Nanobody substitutions against a DUF302 protein

Target, a DUF302 domain-containing protein from Caldilineaceae: MDVASFIEETLLGLAGIPQIVDSMVNVEGPVADGFGFVDDALYLRFYFNERTGTTAFALIQSDERVWGIDCDNRRGWHLHPVDAAQRHEPSDPKTIGEIMGLIAAALEAIVSSAS

Starting nanobody: QVQLQESGGGLVQAGGSLRLSCAASGQTSSIYFMGWFRQAPGKEREFVALISLSSGSTYYADSVQGRFTISRDNAETTVYLQMNSLKPEDTAVYYCAAKALTGSGVIRLRAYWGQGTQVTVSS

The site on the target includes a helix bearing Glu8, Leu11, Leu12 and Ala15, a loop around Pro18, and a strand from Val21 to Asn26. Numbering runs sequentially along each chain, and residues belong to the nanobody unless marked as the target's.

All structures and binding effects here are computed, not measured. Each candidate is built from and compared with the template, the best design so far, which changes only where stated.

1. Q: Lys99 to Met with Ile107 to Phe, both in CDR3, would impair predicted recognition of the target. True?

A: True, severely; no reliable complex emerges. In the template, Lys99 touches target Ala15 and hydrogen-bonds to the backbone of target Ile20, while Ile107 pairs backbones with target Val25. Methionine cannot donate that side-chain bond and phenylalanine adds bulk, so either could be responsible.

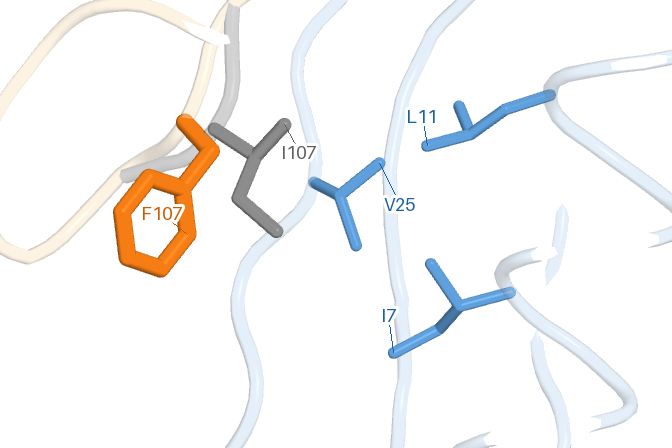
Ile107 to Phe near target Ile7, Leu11 and Val25, with the old side chain gray, the new one orange and target residues blue. Dashes in these pictures mark polar contacts in a single prediction; some don't hold up in repeat predictions, and the text doesn't count them.

2. Q: True or false: Phe33 to Asp in CDR1 with Arg110 to Asn in CDR3 would outperform the template in predicted binding.

A: False, it would badly underperform, with no dependable pose. Phe33 rests on target Leu11, Leu12 and Ala15, whereas Arg110 only grazes target Val21 and Asp22. A charge on that greasy patch is the likelier problem, though the substitutions are not separated.

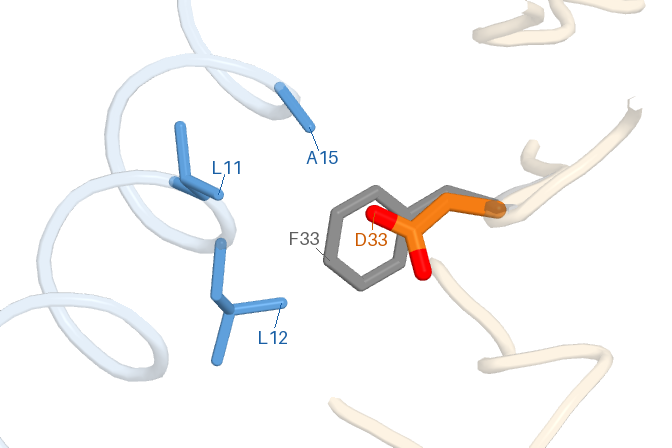
Phe33 to Asp, laid onto the earlier design's pose, with target Leu11, Leu12 and Ala15.

3. Q: In which direction does Ile107 to Val with Arg108 to Tyr push predicted binding?

A: Steeply downward, leaving no trustworthy pose. Valine shortens the side chain lying against target Val25. Arg108 contacts target Met24 and forms a salt bridge with target Asp22, which neutral tyrosine cannot replace. Either loss may matter.

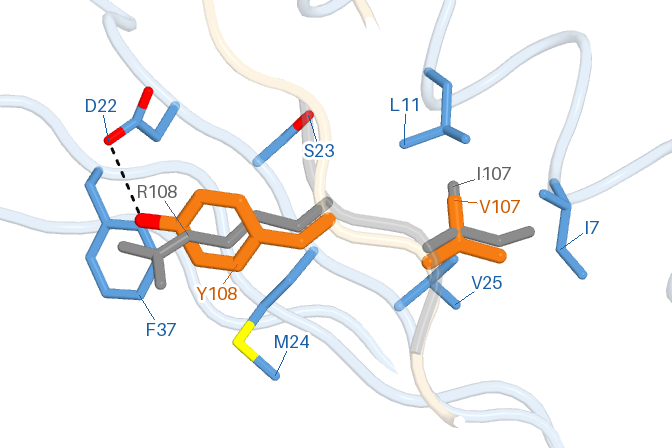
Ile107 to Val and Arg108 to Tyr near target Asp22, Met24 and Val25.

4. Q: Val106 to Pro, in CDR3, would impair predicted recognition. True?

A: Not true; recognition is expected to improve, and this candidate becomes the template. Both residues lie against target Asn26, so the contacts do not explain the gain. A local effect on loop shape is possible.

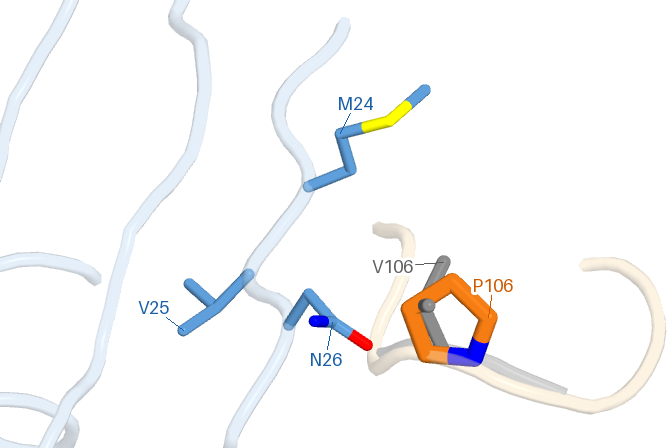
Val106 to Pro beside target Met24, Val25 and Asn26.

5. Q: True or false: Phe33 to Leu would outperform the template in modelled binding.

A: False, it would fall far short, with no credible complex. Leucine is still hydrophobic, so greasiness alone seems insufficient. The flat ring probably covers target Leu11, Leu12 and Ala15 in a way a smaller, branched chain cannot.

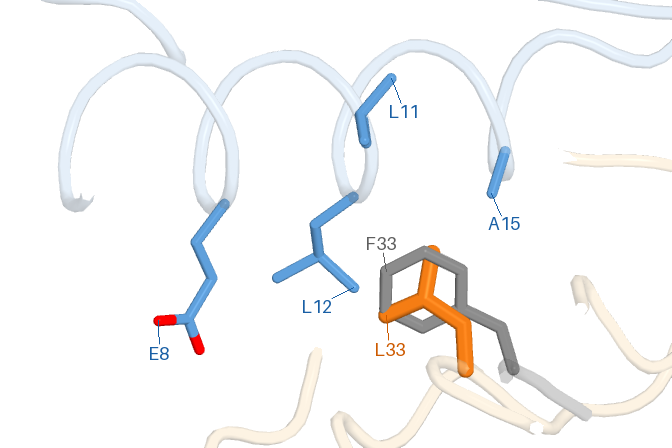
Phe33 to Leu with target Glu8, Leu11, Leu12 and Ala15.

6. Q: Which way does Ser52 to Lys, in CDR2, push predicted binding?

A: Upward, and Lys52 joins Pro106 in the template. Serine hardly reaches target Glu8, while the longer, positive lysine forms a salt bridge with it, the likely source of the gain.

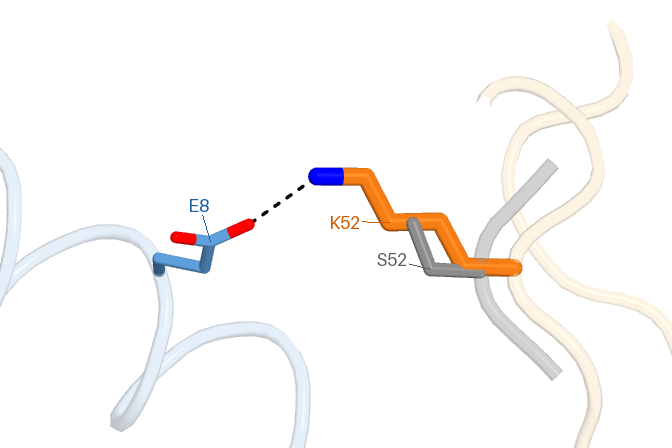
Ser52 to Lys beside target Glu8.

7. Q: Leu109 to Tyr, in CDR3, would impair computed recognition. True?

A: True, and greatly. Like leucine, tyrosine touches target Leu11 and pairs backbones with target Ser23, and it adds packing against that serine. These contacts do not account for the drop; perhaps the rigid ring fits poorly between the target's helix and strand.

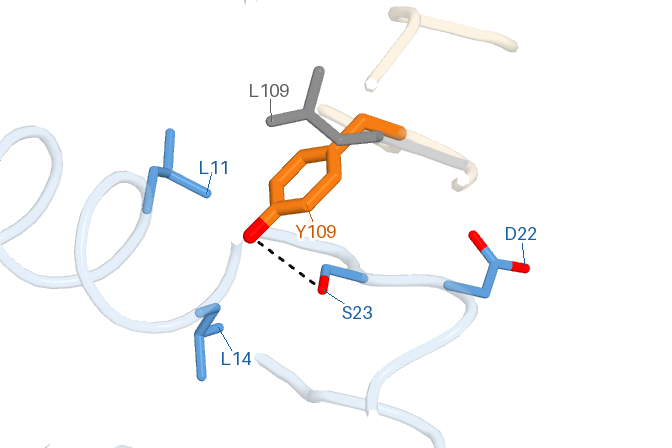
Leu109 to Tyr among target Leu11, Leu14, Asp22 and Ser23.

8. Q: True or false: Leu109 to Tyr with Arg110 to Lys would beat the template in predicted binding.

A: False, it would trail far behind, without a reliable pose. In the current template, Arg110 forms a salt bridge with target Asp22. Lysine keeps the charge, but does not rescue a tyrosine that is already costly alone.

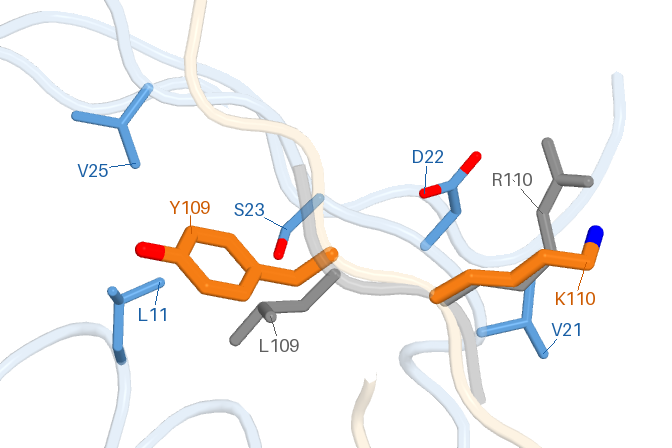
Leu109 to Tyr and Arg110 to Lys near target Leu11, Asp22 and Ser23.

9. Q: In which direction does Arg110 to Lys alone push predicted binding?

A: Nowhere; it stays about level. Lysine still touches target Asp22 but loses the salt bridge, so that bridge appears dispensable. This also points to tyrosine as the main problem in candidate 8.

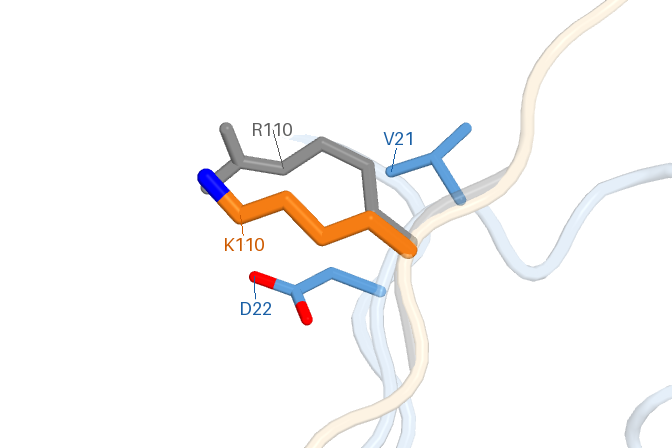
Arg110 to Lys beside target Val21 and Asp22.

10. Q: Ala111 to Ile, in CDR3, would impair predicted recognition. True?

A: True, by a wide margin. Both residues touch target Val21 and hydrogen-bond to it backbone to backbone. The Arg110 bridge to target Asp22 disappears, but candidate 9 tolerates that loss. Crowding by the larger, branched side chain is a plausible cause, though the contacts do not show it.

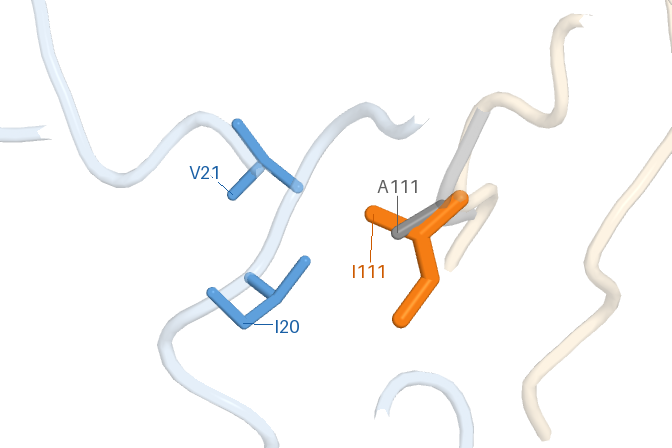
Ala111 to Ile beside target Ile20 and Val21.

11. Q: True or false: Tyr59 to Trp in CDR2 with Pro106 to Ala would outperform the template in expected binding.

A: False, the two would roughly tie. Either aromatic ring rests on target Leu12, and both proline and alanine only brush target Val25 and Asn26 here. Unless the effects cancel, both positions have some freedom, and proline's rigidity is not essential.

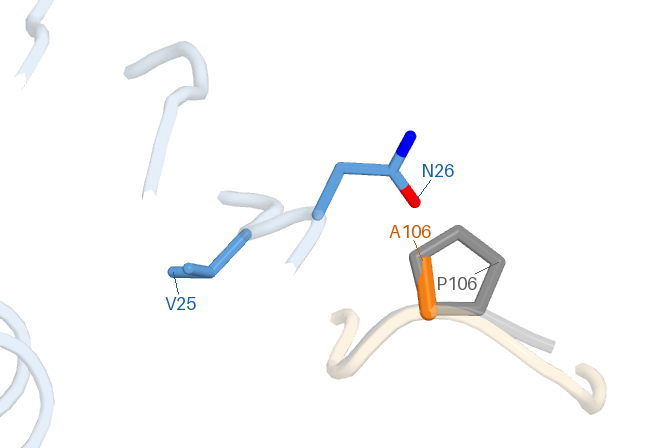
Pro106 to Ala near target Val25 and Asn26.

12. Q: Which way does Phe33 to Trp push predicted binding?

A: Sharply downward; the modelled complex is no longer dependable. Tryptophan is aromatic but larger. Together with the leucine result, this suggests that the patch at target Leu11, Leu12 and Ala15 selects for phenylalanine's size and shape.

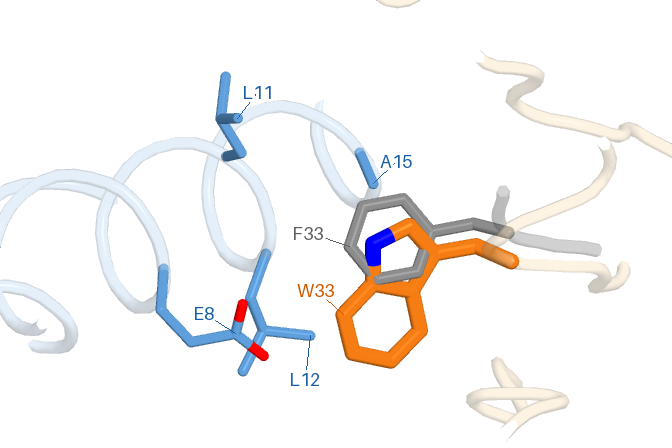
Phe33 to Trp with target Glu8, Leu11, Leu12 and Ala15.

13. Q: Leu109 to Ser would impair modelled recognition. True?

A: True, heavily. The backbone bond to target Ser23 survives, but small, polar serine no longer reaches target Leu11. Packing is also lost between Phe33 and target Leu11, Phe47 and target Gly16, and Arg108 and target Asp22. A well-fitting hydrophobic chain here seems to steady the wider interface.

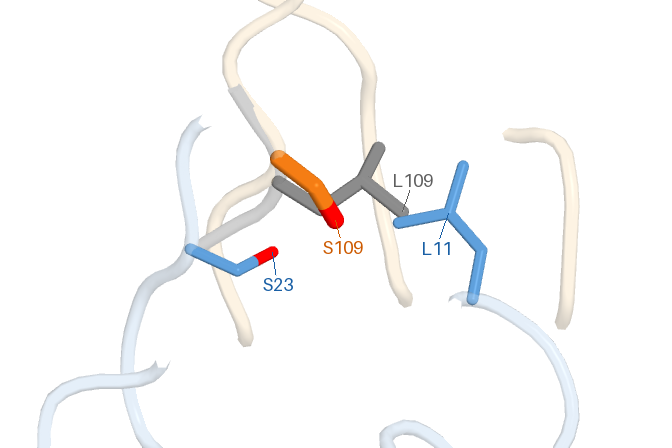
Leu109 to Ser with target Leu11 and Ser23.

14. Q: True or false: Lys52 to Arg would surpass the template in predicted binding.

A: False, they would be about even, so lysine stays. Arginine keeps the salt bridge to target Glu8 and adds packing against it, to no clear benefit. A positive charge with enough reach appears to be what counts.

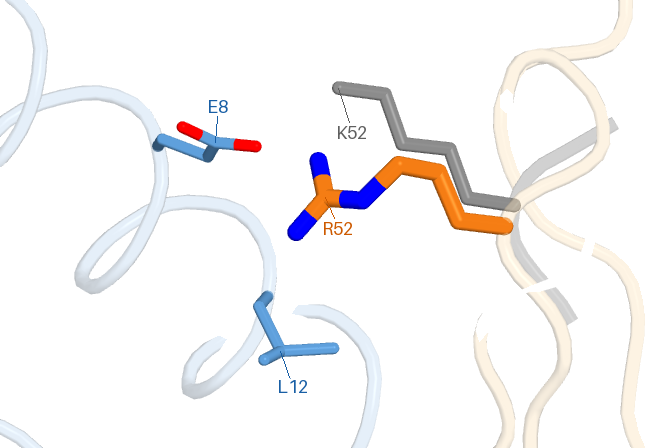
Lys52 to Arg near target Glu8 and Leu12.

15. Q: In which direction does Arg108 to Ser with Leu109 to Ile push computed binding?

A: Far downward. Serine gives up the salt bridge to target Asp22 and only skims target Ser23 and Met24. Isoleucine keeps leucine's contacts with target Leu11 and Ser23. The lost arginine is the more visible explanation, but isoleucine's different branching could contribute.

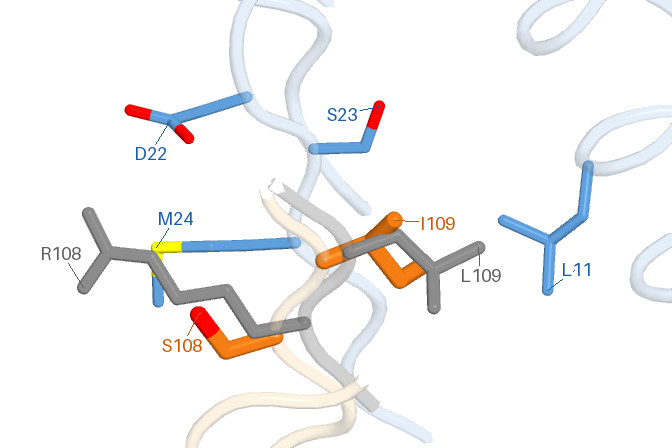
Arg108 to Ser and Leu109 to Ile near target Leu11, Asp22, Ser23 and Met24.

16. Q: Ile107 to Leu with Leu109 to Met would impair predicted recognition. True?

A: Not true; recognition is expected to improve, and both substitutions enter the template. The backbone bonds to target Val25 and Ser23 persist, while Met109 extends its packing from target Leu11 to target Leu14 and Ala15. Leu101 now meets target Leu11, and Lys99 shifts its hydrogen bond from the backbone of target Ile20 to that of target Ala15. Arg108 leaves target Met24, and Arg110 loses its bridge. Flexible methionine may fill the space better, but neither substitution is tested alone.

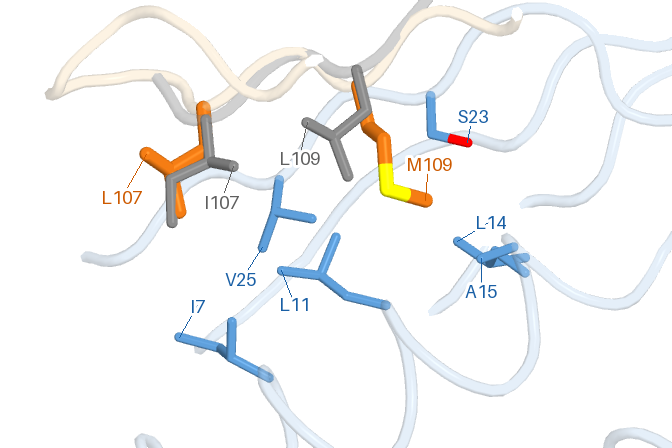
Ile107 to Leu and Leu109 to Met among target Leu11, Leu14, Ala15, Ser23 and Val25.

The best design overall carries Ser52 to Lys, Val106 to Pro, Ile107 to Leu and Leu109 to Met. It is predicted to bind far better than the starting nanobody, with a confidently modelled interface.

Final nanobody: QVQLQESGGGLVQAGGSLRLSCAASGQTSSIYFMGWFRQAPGKEREFVALIKLSSGSTYYADSVQGRFTISRDNAETTVYLQMNSLKPEDTAVYYCAAKALTGSGPLRMRAYWGQGTQVTVSS

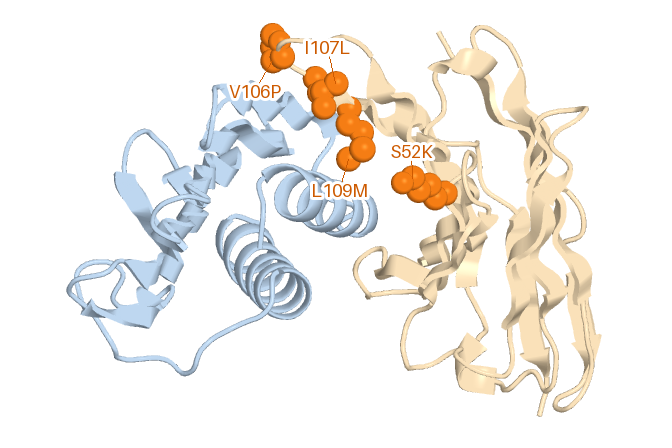
The whole final complex, with the target pale blue, the nanobody pale orange and the side chains that differ from the start as orange spheres.

For this target, the predictions favor a CDR3 that pairs with the strand through the backbones of positions 107, 109 and 111, plus closely fitted hydrophobic cover for the helix. That means phenylalanine at 33, methionine or leucine at 109 and small alanine at 111. The best design pairs Met109 with Leu107, and its untested framework residues Phe37, Arg45, Phe47 and Trp113 cover target Gly16 and Pro18.

The predictions also favor lysine or arginine at 52, facing target Glu8. Arg108, facing target Asp22, and Lys99 seem worth keeping, although both are replaced only in paired substitutions. Positions 59, 106 and 110 look more forgiving. The choices to avoid are leucine, tryptophan and probably aspartate at 33, tyrosine or serine at 109, and isoleucine at 111.